Interviewer: The binder covers a mostly helical surface, greasy with charged edges, on a RuvA-type Holliday junction DNA helicase domain from a Gammaproteobacteria bacterium.

The target sequence is MISRLQGKLLSRDAACVEVETSGGVVYEVEVPITVLQGLPSPGGSVELRTLQVVTESSIALYGFSSAHERLLFQRLLTATGVGAKLALAMMSTYSVERLARP

The starting binder, a 70-residue minibinder, is NARVRLDLAVLLAIEAYVRHLARLGRSGEMPPAKAARLVRKWSRAARKERRRFLRRYRAVVRRGEDPLDQ

Modelled complex:
Amino acid sequence: MISRLQGKLLSRDAACVEVETSGGVVYEVEVPITVLQGLPSPGGSVELRTLQVVTESSIALYGFSSAHERLLFQRLLTATGVGAKLALAMMSTYSVERLARP
Amino acid sequence: NARVRLDLAVLLAIEAYVRHLARLGRSGEMPPAKAARLVRKWSRAARKERRRFLRRYRAVVRRGEDPLDQ
Repeated sequence: MISRLQGKLLSRDAACVEVETSGGVVYEVEVPITVLQGLPSPGGSVELRTLQVVTESSIALYGFSSAHERLLFQRLLTATGVGAKLALAMMSTYSVERLARP
Repeated sequence: NARVRLDLAVLLAIEAYVRHLARLGRSGEMPPAKAARLVRKWSRAARKERRRFLRRYRAVVRRGEDPLDQ
């Protein structure tokens, strides 16, 4: 299982980023908005805590800036009806509300 | 207590999403009937998570510990 990525940020497109590892393998990683906002410019170094989510029809990699954020995502996935996209949306909404508070 | 703080974070994340859905319904970005349905659904999920959080919170307090301490 891929649990951590360290490498260079190659690109960012909305909530999806590409990370190139030292071996030359590039990973596409979906991230919540707070992670996206904390990323360097392309070419900069990045380390993400990851969770691989496998379904019948897809394999996706989700990335976080901390182990706590990854655990929150994992716990949200256990709630009935919460899939990976919804869990990201919940985390992103929560993070935006925290930033907007006085 | 890390488990209590995680339960709280889950509860707060779902509640933030419920508020977001309500805003989308009021603004018209989401059909109001659909927004109301989703608000009810996820409000029920939030109440379930609130009960789980409170149960663990109380258990930690009974042990004489601070439930929100790192």

How do they meet?

Designer: The binder's first helix lies across the target's Leu72, Leu76, Met90 and Tyr94, while its second reaches Gly81 and Leu86. Both approach the target's Arg75. All structures and effects here are computed, not measured.

Interviewer: What would you anticipate from swapping alanine 9 to glutamate, isoleucine 14 to glutamate, arginine 19 to histidine and tryptophan 42 to arginine?

Designer: A large decline in predicted binding. The binder's Glu9 and Glu14 lose the target's Leu72 and Leu76, respectively, and His19 lacks the old salt bridge to target Glu97. Binder Arg42 trades tryptophan's broad hydrophobic contact for a hydrogen bond to the target's Thr80 backbone. Charges probably suit these greasy sites poorly.

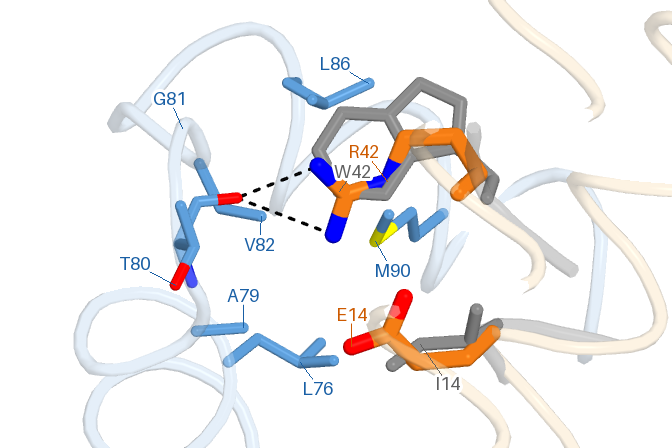
Tryptophan 42 to arginine and isoleucine 14 to glutamate near target Leu76, Leu86 and Met90, with old side chains gray, new ones orange and target residues blue. Dashes in these pictures mark polar contacts in a single prediction; only those that persist from model to model count as bonds in the text.

Interviewer: Does alanine 13 to valine retain, exceed or fall short of the starting binding?

Designer: It exceeds it in the prediction. In the binder's first helix, alanine touches only the target's Tyr94, whereas valine also reaches Leu76 and Met90, probably filling spare hydrophobic space. This candidate becomes the parent sequence, the base for further swaps.

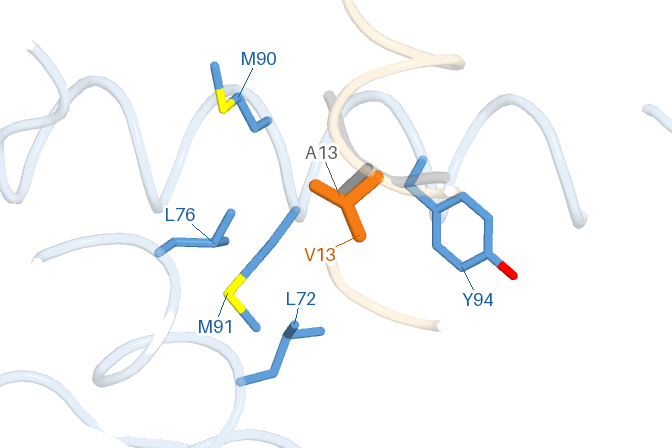
Alanine 13 to valine beside target Leu76, Met90 and Tyr94.

Interviewer: Is combining alanine 9 to leucine, leucine 12 to arginine, tryptophan 42 to phenylalanine and aspartate 69 to alanine harmful or helpful?

Designer: Helpful, the model suggests, so all are carried forward. Binder Leu9 adds the target's Tyr94 to its Leu72 contact, while Arg12 only grazes Tyr94. Binder Phe42 keeps target Leu86 and Met90, and position 69 sits in a loop without steady contact. The larger hydrophobe at 9 may contribute, but no swap is isolated.

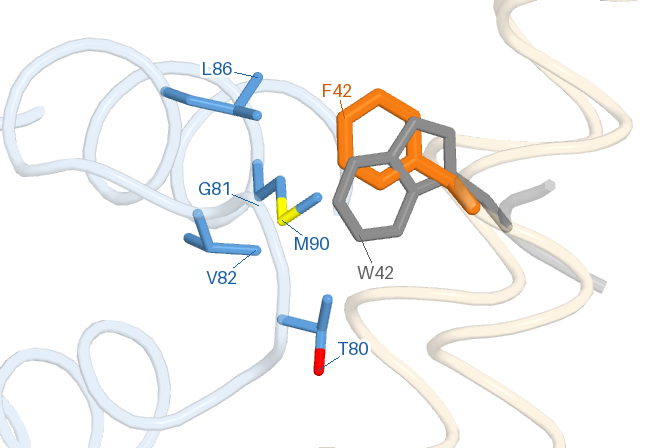
Tryptophan 42 to phenylalanine near target Gly81, Leu86 and Met90.

Interviewer: Consider valine 13 to threonine, isoleucine 14 to methionine, tyrosine 17 to arginine and phenylalanine 42 to tyrosine. Do they raise, lower or preserve binding?

Designer: They lower predicted binding sharply. Binder Thr13 gives up the target's Leu72, Leu76 and Tyr94, though it gains Leu99; its hydroxyl may be unwelcome there. Binder Met14 keeps isoleucine's partners, Arg17 loses target Leu86 while adding hydrogen bonds, and Tyr42 loses target Met90. Salt bridges to the target's Glu97 also vanish.

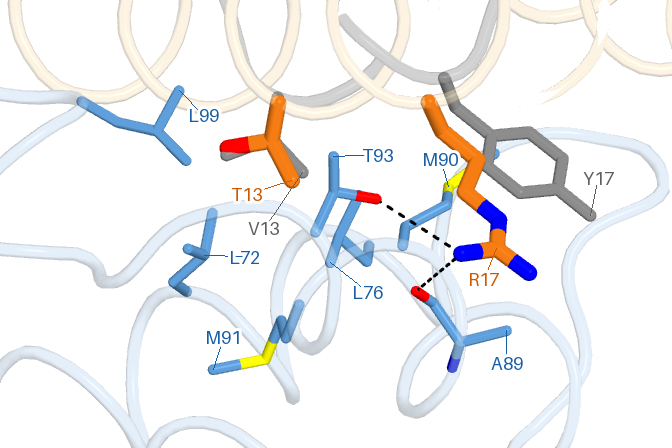
Valine 13 to threonine and tyrosine 17 to arginine around target Leu76, Met90 and Thr93.

Interviewer: Can you tell me whether asparagine 1 to serine, alanine 2 to proline, tyrosine 17 to histidine and phenylalanine 53 to tyrosine improve or worsen binding?

Designer: They improve it, as modelled, giving a new parent sequence. Only binder position 17 steadily touches the target: histidine keeps Met90, leaves Leu86 and Thr93, and both rests against and hydrogen-bonds to Tyr94. Binder Leu9 moves from target Tyr94 to Val96, Leu99 and Ala100. That rearrangement could explain the gain, though credit belongs to the group.

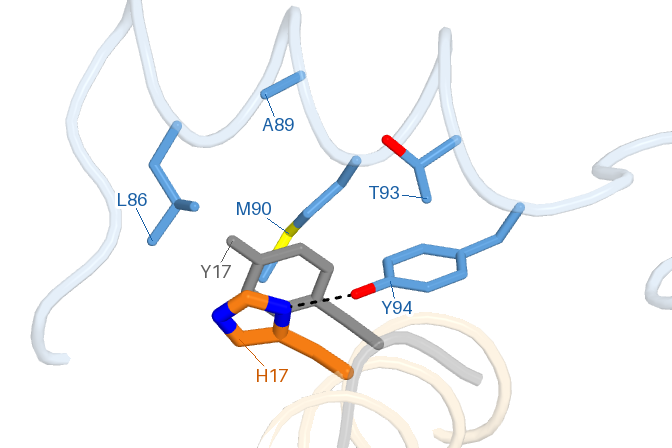
Tyrosine 17 to histidine beside target Met90, Thr93 and Tyr94.

Interviewer: What would you expect from phenylalanine 42 to leucine?

Designer: A decline in computed binding. In this parent sequence, the second helix's Phe42 lies against the target's Gly81 and Leu86. Leucine keeps Leu86 and reaches Met90 but loses Gly81. A flat ring may cover that glycine-containing loop better.

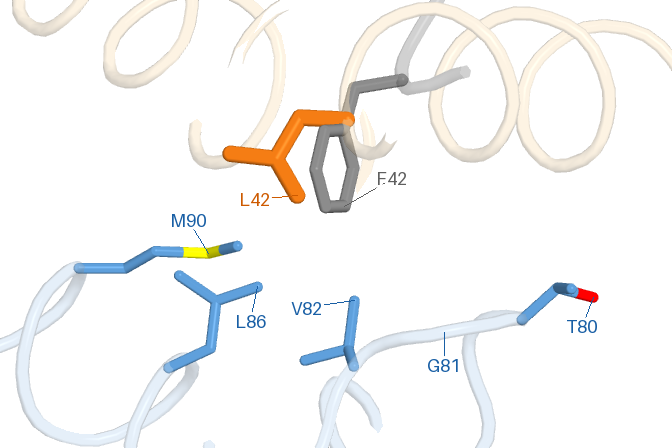
Phenylalanine 42 to leucine near target Gly81, Leu86 and Met90.

Interviewer: How does a candidate with arginine 5 to threonine, arginine 12 to lysine, glutamate 49 to asparagine and arginine 52 to serine compare with the parent sequence?

Designer: Its predicted binding falls far short. The binder's Arg5 and Arg12 hydrogen-bond to the target backbone at Ala100, and at Leu99 and Arg101, respectively. Thr5 loses its bond, and Lys12, with fewer donor groups, holds only Leu99. Binder Asn49 drops the salt bridge to target Arg75, and Ser52 loses contact. These losses probably add up.

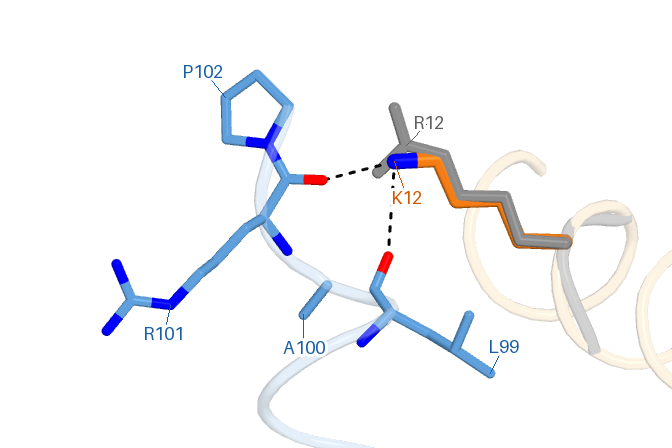
Arginine 12 to lysine beside target Leu99, Ala100 and Arg101.

Interviewer: Is aspartate 7 to lysine harmful or helpful?

Designer: Harmful, according to the prediction. The first helix's Asp7 forms a salt bridge with the target's Arg75, whereas lysine puts a like charge there. The binder's Glu49 loses its bridge too, so repulsion may unsettle the whole charged cluster.

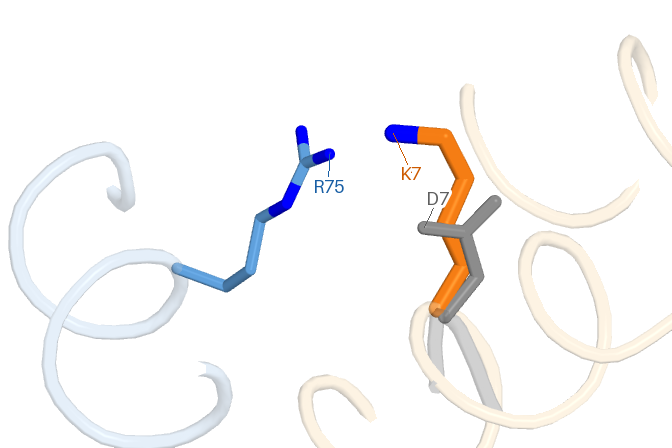
Aspartate 7 to lysine beside target Arg75.

Interviewer: Consider alanine 16 to leucine. Does it raise, lower or preserve binding?

Designer: It lowers modelled binding greatly. Binder Ala16 rests against the target's Tyr94, and leucine adds Thr93 and Glu97. But binder Leu9 then loses target Val96, Leu99 and Ala100, suggesting that the extra bulk changes how the first helix sits.

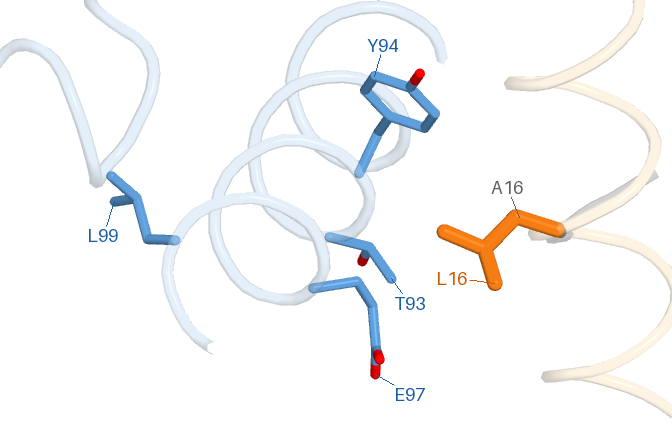
Alanine 16 to leucine near target Thr93, Tyr94 and Glu97.

Interviewer: Do leucine 6 to valine, arginine 12 to aspartate, alanine 16 to valine and glutamate 49 to aspartate improve or worsen binding?

Designer: They worsen it greatly in the model, and the binder shifts. Its Val6 loses the target's Leu72, Asp12 trades the backbone hydrogen bonds for one to target Tyr94, and Val16 adds target Glu97. Binder Asp49 keeps its charge but leaves target Arg75 for Ala79 and Thr80, perhaps because it is shorter.

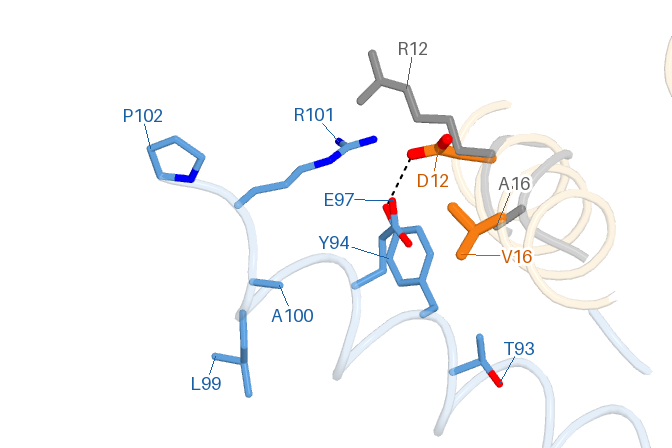
Arginine 12 to aspartate and alanine 16 to valine near target Tyr94, Leu99 and Arg101.

Interviewer: What would you anticipate from leucine 6 to tyrosine, lysine 41 to isoleucine, phenylalanine 42 to isoleucine and lysine 48 to phenylalanine?

Designer: A large predicted decline. In the parent sequence, binder Leu6 nestles against the target's Leu71, Leu72 and Arg75, Phe42 covers Gly81 and Leu86, and the lysines only brush Gly81 and Thr80. This candidate cannot be placed reliably on the target, so contacts cannot explain the result.

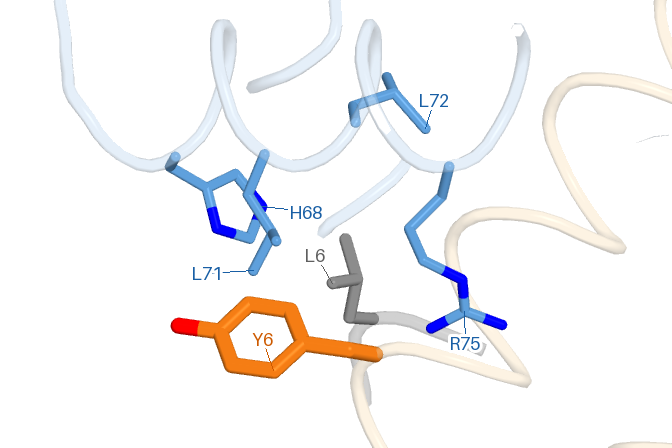
Leucine 6 to tyrosine near target Leu71, Leu72 and Arg75.

Interviewer: Does alanine 16 to arginine retain, exceed or fall short of the parent sequence's binding?

Designer: It is predicted to fall far short. Arginine still touches the target's Tyr94, but binder His17 loses both its packing and its hydrogen bond there. As with leucine, a larger side chain seems to disturb its neighbours.

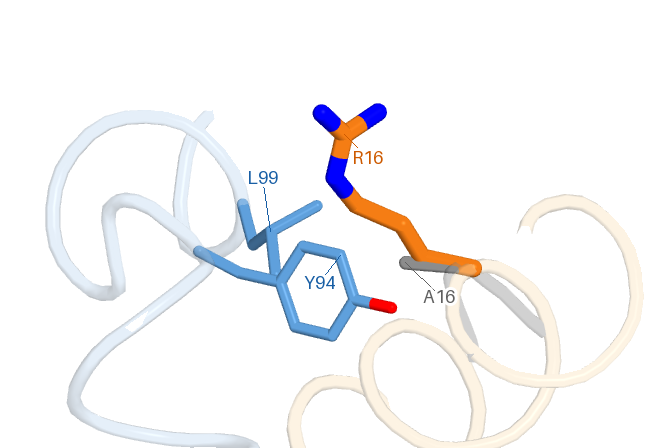
Alanine 16 to arginine near target Tyr94 and Leu99.

Interviewer: Is glutamate 49 to glutamine harmful or helpful?

Designer: Harmful, as computed. The second helix loses a salt bridge to the target's Arg75, and glutamine finds no steady partner. Binder Arg52 also leaves Arg75 for target Thr78. Since glutamine is similar in size, the missing charge is the likely cause.

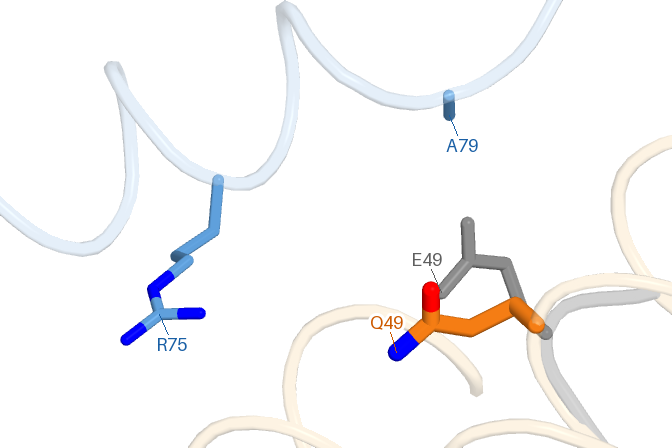
Glutamate 49 to glutamine near target Arg75 and Ala79.

Interviewer: Consider leucine 6 to glutamine, leucine 9 to glutamate, arginine 12 to leucine and valine 13 to isoleucine. What happens to binding?

Designer: Predicted binding drops steeply, and the binder repositions. Its Gln6 keeps only the target's Leu71, Glu9 abandons its hydrophobic patch to hydrogen-bond with target His68, and Leu12 loses the backbone bonds. Binder Ile13 adds target Leu72 and Tyr94. Making both leucines polar probably costs much, though the swaps cannot be separated.

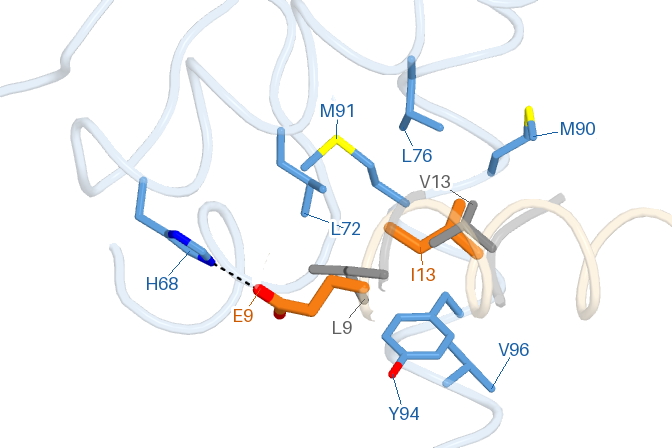
Valine 13 to isoleucine and leucine 9 to glutamate near target His68, Leu72 and Met90.

Interviewer: Can you tell me whether glutamate 49 to alanine improves or worsens binding?

Designer: It worsens the predicted binding. The salt bridge to the target's Arg75 disappears, the binder shifts, and its Leu9 leaves target Val96, Leu99 and Ala100. That bridge may help hold the whole binder in place.

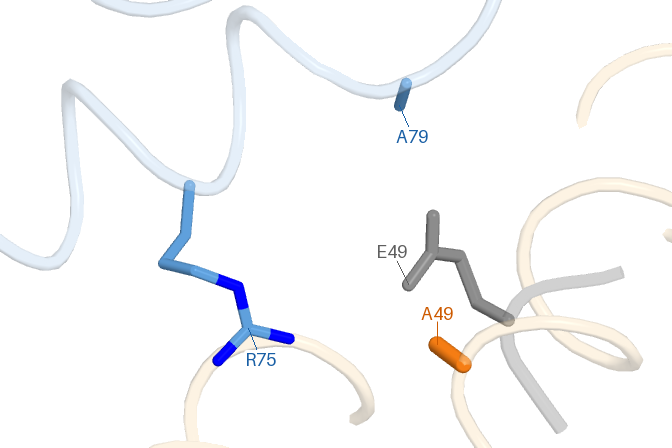
Glutamate 49 to alanine near target Arg75 and Ala79.

Interviewer: What would you expect from arginine 5 to glutamine, leucine 6 to glutamate, alanine 16 to serine and lysine 48 to leucine?

Designer: A large decline in modelled binding. Binder Glu6 gains a salt bridge to the target's Arg75 but loses Leu72, and Ser16 adds a hydrogen bond to target Glu97. Binder Gln5 and Leu48 make no steady contact. The binder shifts, and the new polar bonds apparently cannot offset its lost contacts around target Ala100.

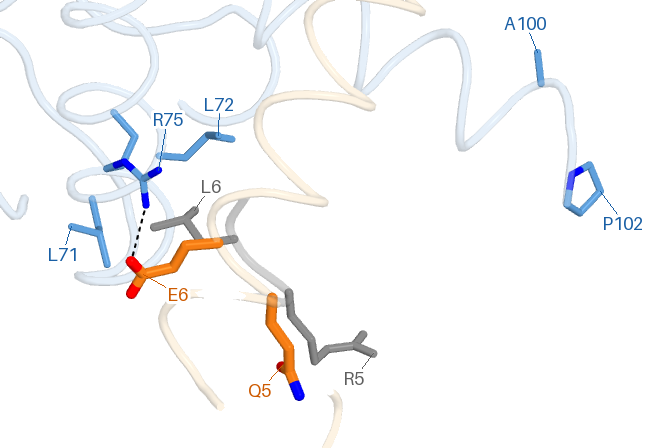
Leucine 6 to glutamate and arginine 5 to glutamine near target Leu72, Arg75 and Ala100.

Interviewer: Which design comes out best overall?

Designer: The parent sequence that introduces His17, combining the swaps of the second, third and fifth candidates. Its interface is confidently modelled, and its predicted binding is far better than the start's.

Its sequence is SPRVRLDLLVLRVIEAHVRHLARLGRSGEMPPAKAARLVRKFSRAARKERRRYLRRYRAVVRRGEDPLAQ

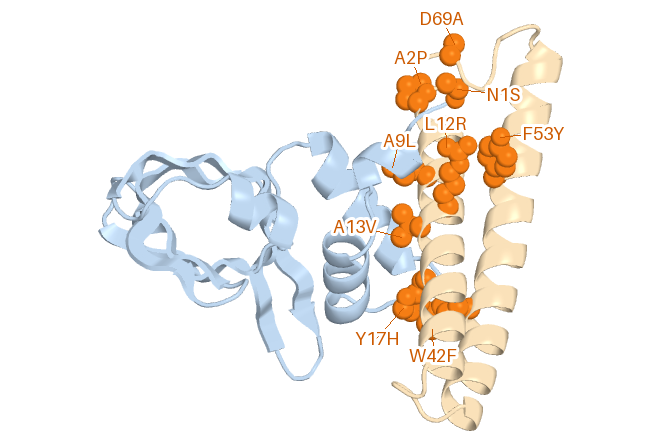
The final complex, with the target pale blue, the binder pale orange and side chains that differ from the start as orange spheres.

Interviewer: What does this target want from a binder?

Designer: The predictions favor a hydrophobic stripe on the first helix: Leu6 and Leu9 around the target's Leu72, and Val13 against its Leu76 and Met90. They favor small Ala16 beside target Tyr94, aromatic Phe42 over target Gly81 and Leu86, and acidic Asp7 and Glu49 facing target Arg75. The best design also uses His17 to hydrogen-bond with target Tyr94, and Arg5 and Arg12 to hold the target's backbone near its end, although evidence for these and the leucines comes from grouped swaps. The predictions discourage bulk at binder position 16, positive charge at 7, neutral residues at 49 and, less certainly, polar side chains within the hydrophobic stripe.